# Binder design against a Robiginitomaculum HIRAN domain-containing protein

The target is a HIRAN domain-containing protein from Robiginitomaculum sp.

Target sequence: MKMSEHTENPQHSARIRDNKVRVAGLNFRIDNFNAFIEEAKKLEMGRDTIGLRLIQDTDNDYDPNAIKVMGYTKTKDGPSLSSSFHIGFLPKMIASKLKDDGLKAVQLFAELTDLVDKPPKAILDLYKI

Starting minibinder: MNYDEYDYSDEELLEIVMGDLEYAPNKEERKELQEILIRILRKMGEEPLVYDPKTRKFIPLNQ

This is the structural model for those sequences.
């Protein structure tokens, strides 16, 4: 097996946690969501990165298990050209299930599978790394 | 928020409203969403639920 030909995440499909996950609370962060979409429109897929990152929200007074979903962009021209937008959260049921399984955001990968501005929607598939 | 602006299916609207309830920024937004949640669930023939922000759970409206 050659590692260069195996571009798959070592967390292959048998380790998917959830699919077609809608980002929750997006409507209350619509300005950030719109900024993410506008930034994504400036980028070239294949050269640049448009995706999601998950951040453990340890400062959330309402839900200490909350996992933030960040829209993320990066140009291949350098690290100073990255942007991050807090567009919402993983649904509570998913975040609670992850806590019950002892999983933190750093152990997870979120693949953006659908990004729509009207109606506003971001969908992801969730993997365990 | 105008949840009637788009032509959502009942199932899709339920998902959106439950997710927004979990992360609503204040009591006023939560109250509005709570009324919508009850309406959707009754329309779908499901038991109406209330979001309890202290326990962070959806519980039956009539226990």
């Amino acid at each position: 097996m050659k590692m260069s030909e195996h571009t798959e995440n070592p967390q292959h499909s048998a380790r998917i946690r959830d699919n077609k996950v809608r980002v929750a609370g997006l409507n209350f962060r619509i300005d950030n969501f719109n900024a993410f979409i506008e930034e994504a429109k400036k980028l070239e897929m294949g050269r640049d990165t448009i995706g999601l990152r998950l951040i453990q929200d340890t400062d959330n007074d309402y839900d200490p298990n909350a996992i933030k979903v960040m829209g993320y962009t990066k140009t291949k021209d350098g690290p100073s050209l990255s942007s991050s937008f807090h567009i919402g959260f993983l649904p509570k049921m998913i975040a609670s299930k992850l806590k019950d399984d002892g999983l933190k955001a750093v152990q997870l990968f979120a693949e953006l599978t659908d990004l729509v501005d009207k109606p506003p929607k971001a969908i992801l598939d969730l993997y365990k790394i | 928020m105008n949840y009637d602006e788009y032509d959502y299916s009942d199932e899709e609207l339920l998902e959106i409203v439950m997710g927004d309830l979990e992360y609503a920024p204040n009591k006023e937004e939560r109250k509005e969403l709570q009324e919508i949640l009850i309406r959707i669930l009754r329309k779908m023939g499901e038991e109406p639920l209330v979001y309890d922000p202290k326990t962070r759970k959806f519980i039956p409206l009539n226990q």

All structures and binding outcomes here are computed predictions, not experimental measurements.

## The N-terminal loop

Step 1 pairs binder mutations Y6→V and P25→D. Y6 rests on target K118, P119 and P120, and P25 on target F28. Predicted binding is severely impaired compared with the starting design, our incumbent. No reliable complex emerges, and neither mutation can be blamed individually.

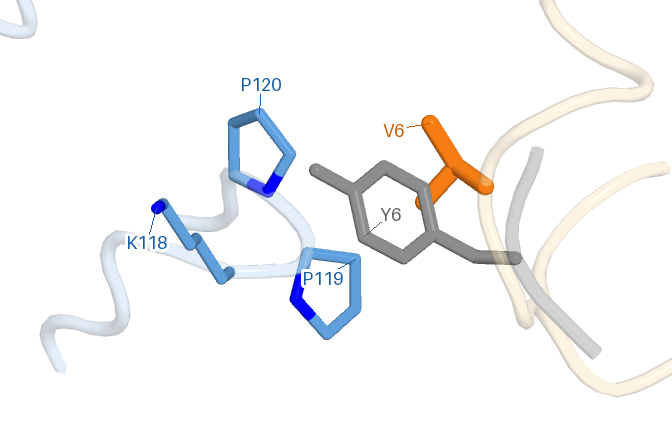
Y6→V beside target K118, P119 and P120, with the old side chain gray, the new one orange and target residues blue. Throughout, dashed lines are the polar contacts of just the one model drawn; the text follows the consensus of the predictions, so the two can differ.

Step 2 tries Y6→L alone, replacing the ring on target K118–P120. Affinity will probably decrease. Leucine reaches only P120, although binder M1, Y3 and Y8 find new contacts. It may fit this proline-rich surface poorly, but lost packing need not be the cause.

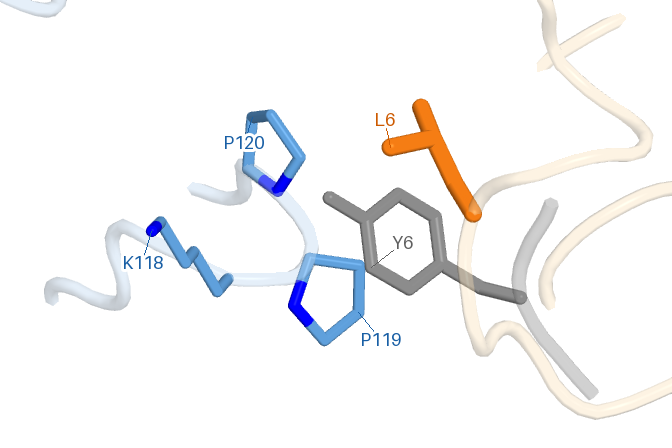
Y6→L with target K118, P119 and P120.

## Helix 1 and the target's G25–F28 segment

Step 3 makes D20→G, removing a side chain that hydrogen-bonds to target N27 and the G25 backbone and lies against N27 and F28. This variant is predicted to bind about as well as the incumbent. Glycine only grazes target G25 and F28, so the aspartate's bonds appear dispensable, perhaps because they barely repay the cost of burying a charge.

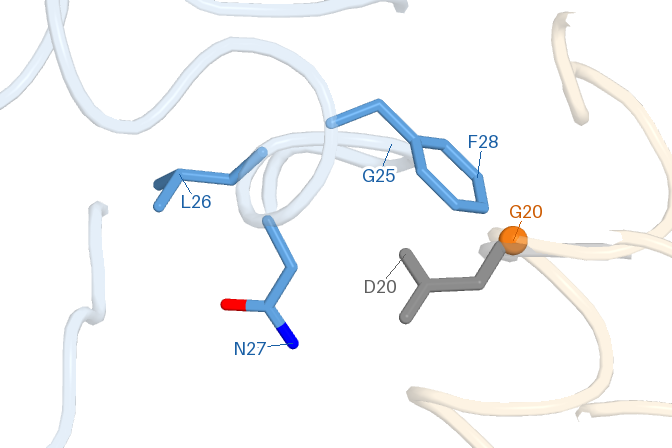
D20→G with target G25, L26, N27 and F28.

Step 4 puts a ring in the same spot against target G25, N27 and F28, with D20→Y. The modelled interaction is greatly weakened. The binder has no dependable placement, and since glycine is tolerated, excess bulk is a likelier cause than lost hydrogen bonds.

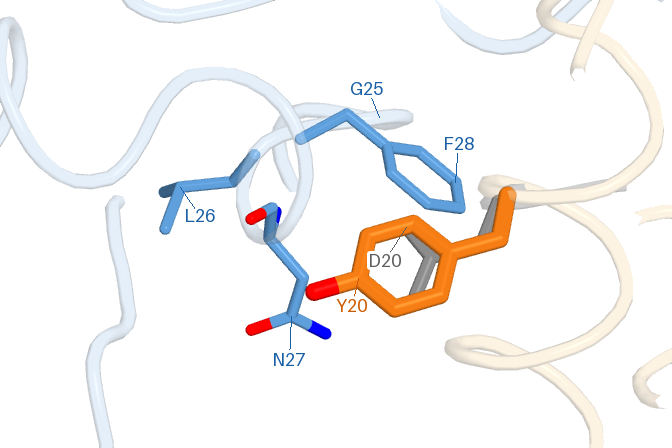
D20→Y laid onto the incumbent's pose, with target G25, L26, N27 and F28.

Step 5 is Y23→V. The tyrosine contacts target A24 and F89 and hydrogen-bonds to the L90 backbone. Against the incumbent, it likely ties on binding. Valine keeps both nonpolar contacts, which may be enough, even though the L90 bond goes, as does binder E22's bond to the target K92 backbone.

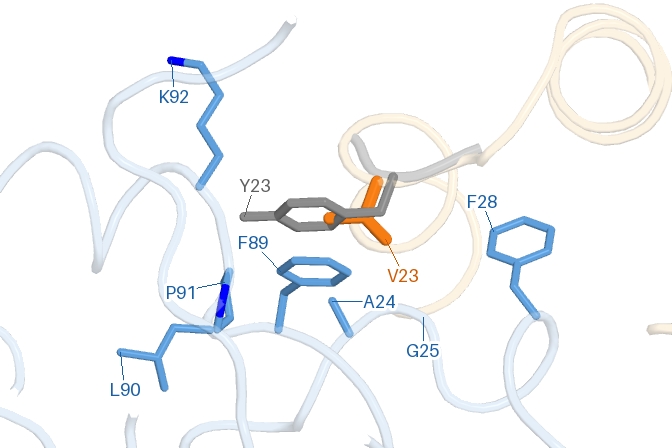
Y23→V with target A24, G25, F28 and F89–K92.

Step 6 combines G19→V and A24→T. Binder G19 brushes target A24 and G25, while the binder's own A24, in the loop after helix 1, touches target F28. Binding is expected to fall sharply. No convincing pose forms. Branched side chains may crowd this close approach, though the step cannot say which matters.

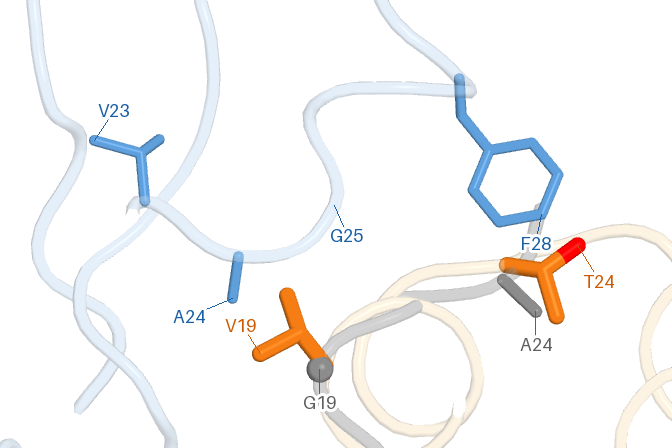
G19→V and A24→T laid onto the incumbent's pose, with target V23, A24, G25 and F28.

Step 7 makes E15→S and Y23→F. E15 forms a salt bridge with target R22, and Y23 sits on target A24 and F89 while bonding to L90. Predicted binding is impaired. Serine hardly reaches R22, and phenylalanine contacts target A24, G25, F89 and K92 without the hydrogen bond. Because valine also lacks that bond and ties, the lost salt bridge is the stronger suspect, though untested alone.

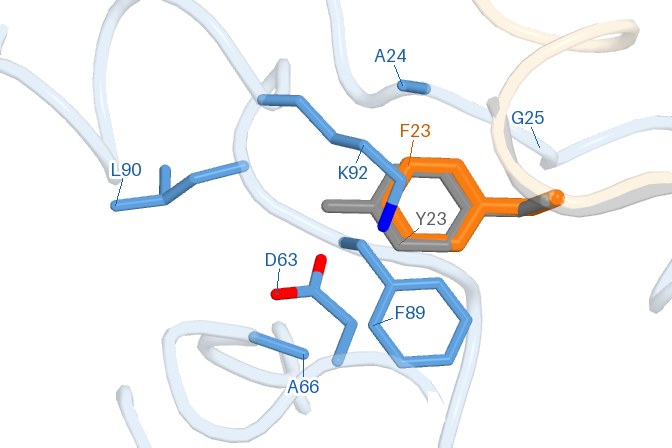
Y23→F with target A24, G25, D63, A66, F89, L90 and K92.

## The loops flanking helix 1

Step 8 returns to the tyrosine on target K118–P120 with Y6→N. Affinity will probably stay put. Asparagine makes no lasting target contact, so the ring's packing seems optional. The contacts do not explain why leucine fares worse.

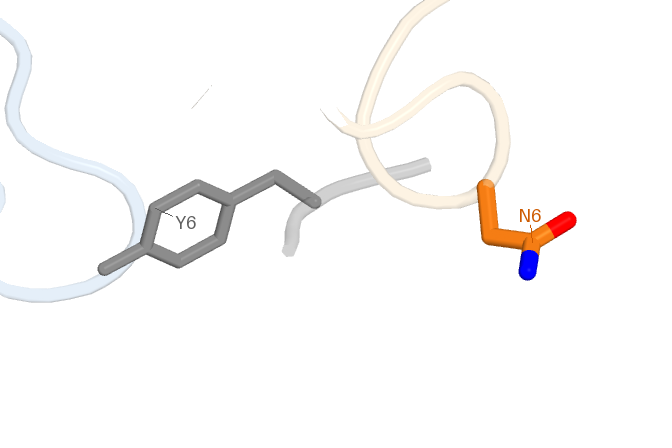
Y6→N with the old binder laid onto the new pose, where no target residue is close enough to be drawn.

Step 9, A24→R, replaces the binder methyl on target F28 with a long, positive side chain. The variant is predicted to bind less well. Arginine lies against target Y62 instead of F28, and binder E22 loses its bond to the target K92 backbone, suggesting that the loop sits differently.

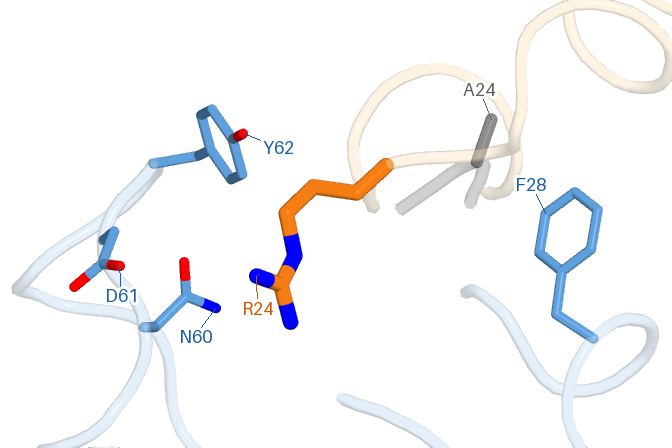
A24→R with target F28, N60, D61 and Y62.

## Around target F28

Step 10 makes E29→A in helix 2, where the glutamate leans on target F28. The modelled interaction is strengthened, and this variant becomes the incumbent. Alanine keeps the contact. It plausibly helps by removing a charge beside the aromatic ring and by favoring the helix.

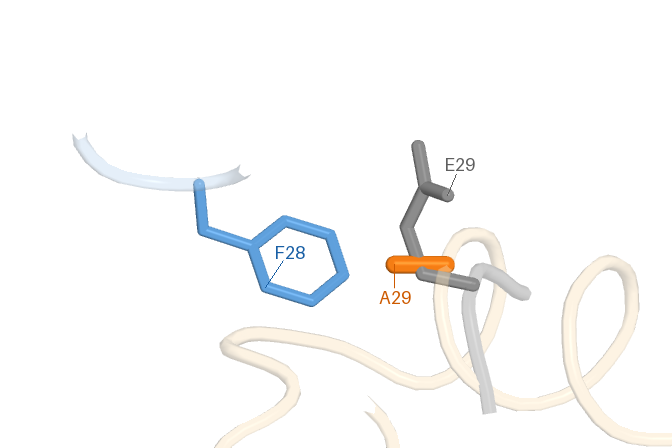
E29→A with target F28.

Step 11 tries A24→M, lengthening another binder side chain that touches target F28. It likely loses to the incumbent on binding. Methionine still meets F28, but binder A29 and L33 no longer do, and E22's bond to target K92 disappears. The longer chain may push helix 2 off the ring.

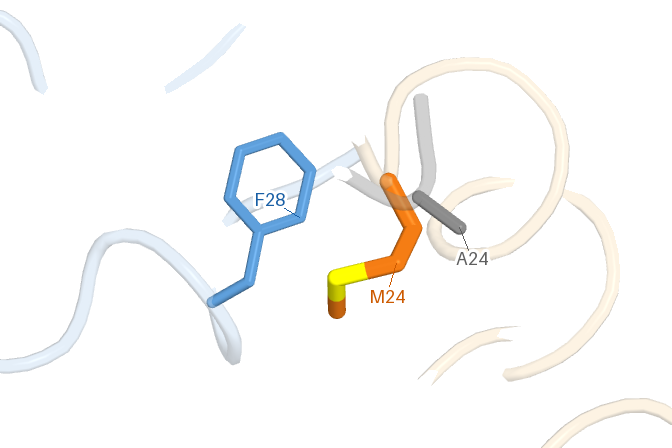
A24→M with target F28.

Step 12 introduces I16→P in helix 1, where isoleucine lies against target R22. Binding is expected to decrease. Proline retains that contact, but binder E12 loses its salt bridge to R22, while binder G19 and D20 gain bonds to the target backbone. Proline lacks the amide hydrogen a helix uses, so distortion is a plausible cause.

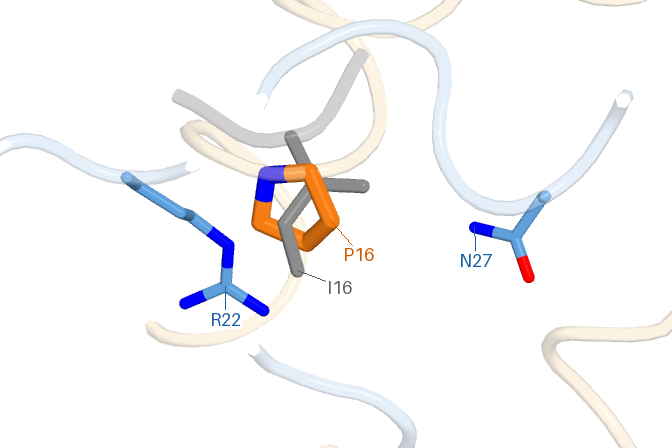
I16→P with target R22 and N27.

Step 13 revisits the binder alanine on target F28 with A24→L. Predicted binding is essentially unchanged. Leucine touches F28 without displacing helix 2, and the binder backbone at 24 and 25 hydrogen-bonds to target Y62. Size alone therefore seems not to decide this position, and how the loop settles may matter more.

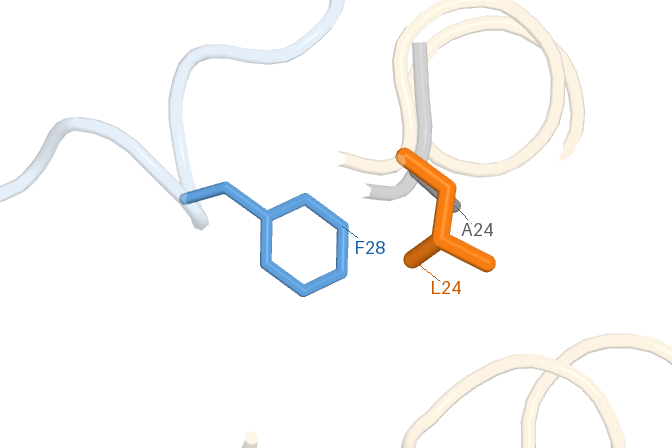
A24→L with target F28.

## Strand 2 and target K92

Step 14 is R56→M in strand 2. In the incumbent, arginine hydrogen-bonds to the target Y62 backbone and lies against Y62, D63 and K92. Affinity will probably increase, so the mutation is carried forward. Methionine keeps the D63 and K92 contacts, binder Y23 now reaches K92, and binder G19 gains a backbone hydrogen bond with target G25. A neutral chain probably allows packing against the lysine without like-charge repulsion.

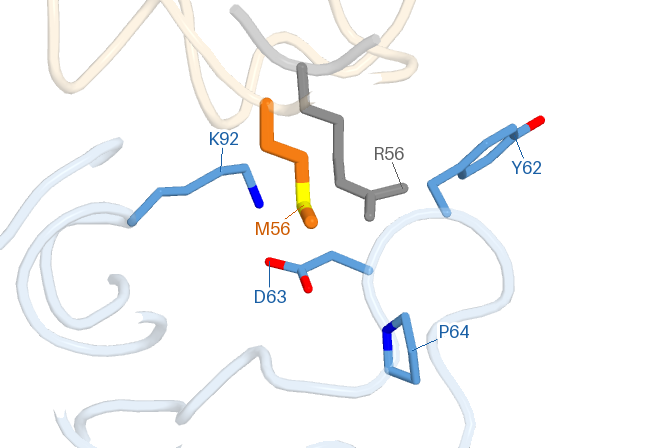
R56→M with target Y62, D63, P64 and K92.

Step 15 combines E15→D and M56→L, altering the salt bridge to target R22 and the side chain on target D63 and K92. This variant is predicted to bind more weakly. Aspartate keeps the bridge but no longer packs against R22, and leucine reaches only D63. Shorter reach at either position could be responsible.

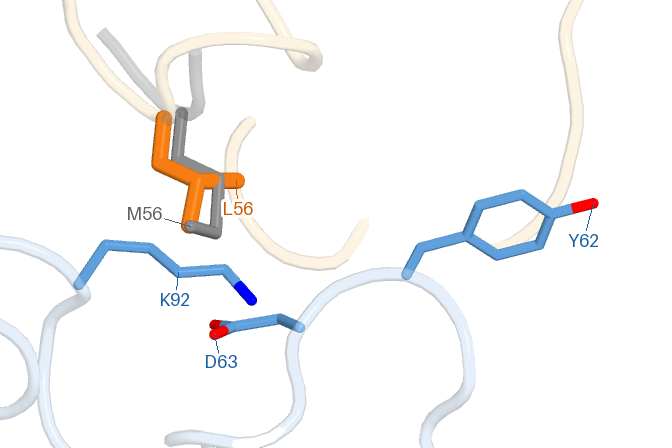
M56→L with target Y62, D63 and K92.

## The two helices

Step 16 makes R30→Q and L33→E in helix 2. R30 has no persistent target contact, and L33 rests on target F28. The modelled interaction is strengthened, giving a new incumbent. Q30 stays clear of the target, while E33 still touches F28. Binder D20 shifts its backbone partner from target G25 to N27, and the backbone of binder Y23 bonds to target R29. A more negative binder may suit the target's nearby basic residues, but neither mutation can take sole credit.

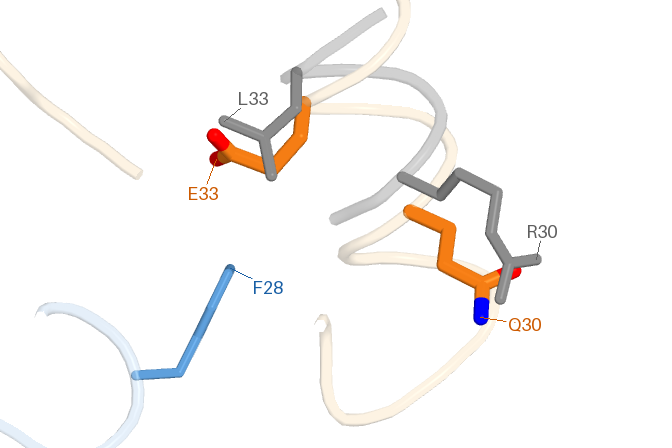
R30→Q and L33→E with target F28.

Step 17, E12→A, removes a helix 1 salt bridge to target R22. It likely ties with the incumbent on binding and is not kept. Alanine scarcely meets R22, but binder E15 remains to pair with it, which may make E12 redundant.

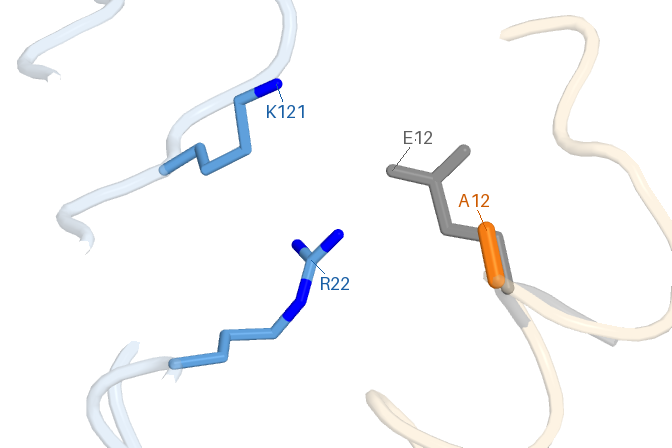
E12→A with target R22 and K121.

Step 18 pairs M1→N with G19→I. Binder M1 lies on target N27 and F28, and G19 shares a backbone hydrogen bond with target G25. Binding is expected to drop far below the incumbent's. Asparagine has no stable contact. Isoleucine touches target R22, A24 and P91, but the glycine's bond is lost, along with binder D20's backbone bond to target N27 and Y23's to target R29. Isoleucine may wedge the backbones apart, although the M1 mutation could contribute.

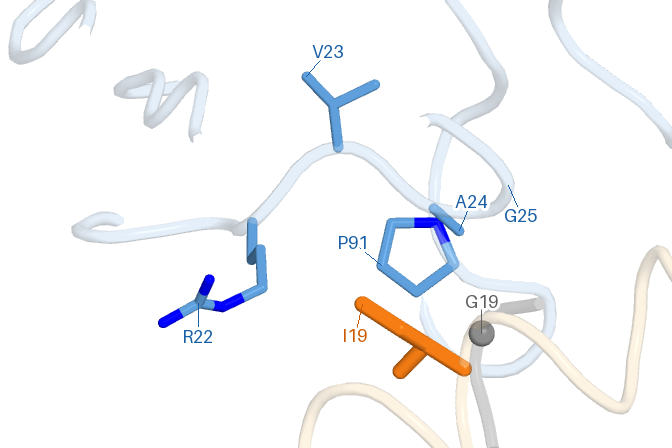
G19→I with target R22, V23, A24, G25 and P91.

## What the target wants

The best design is the step 16 incumbent, carrying E29→A, R30→Q, L33→E and R56→M. It has a confidently modelled interface and is predicted to bind far better than the start.

Final sequence: MNYDEYDYSDEELLEIVMGDLEYAPNKEAQKEEQEILIRILRKMGEEPLVYDPKTMKFIPLNQ

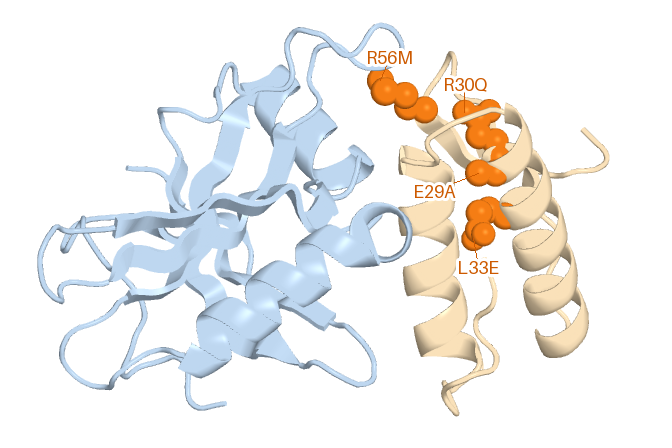
The final complex, with the target pale blue, the binder pale orange and side chains that differ from the start as orange spheres.

The predictions favor a binder that surrounds target F28, here with M1, D20, A24, P25, A29 and E33. Alanine beats glutamate at binder position 29, whereas glutamate at 33 is favored together with Q30. At binder position 24, alanine or leucine serves, while arginine and methionine do not.

They also favor a close approach of helix 1 to target G25. Keep glycine at binder position 19, since both variants with a branched residue there fare much worse, albeit with second mutations. Keep position 20 small, and avoid proline at 16. Position 23 accepts tyrosine or valine against target A24 and F89.

Beside target K92, the predictions prefer a long, neutral methionine to arginine at binder position 56. For target R22, binder E15 is the safer glutamate to retain, though that rests on paired mutations. E12, the D20 side chain and the Y6 ring each appear individually dispensable, but leucine is disfavored at position 6.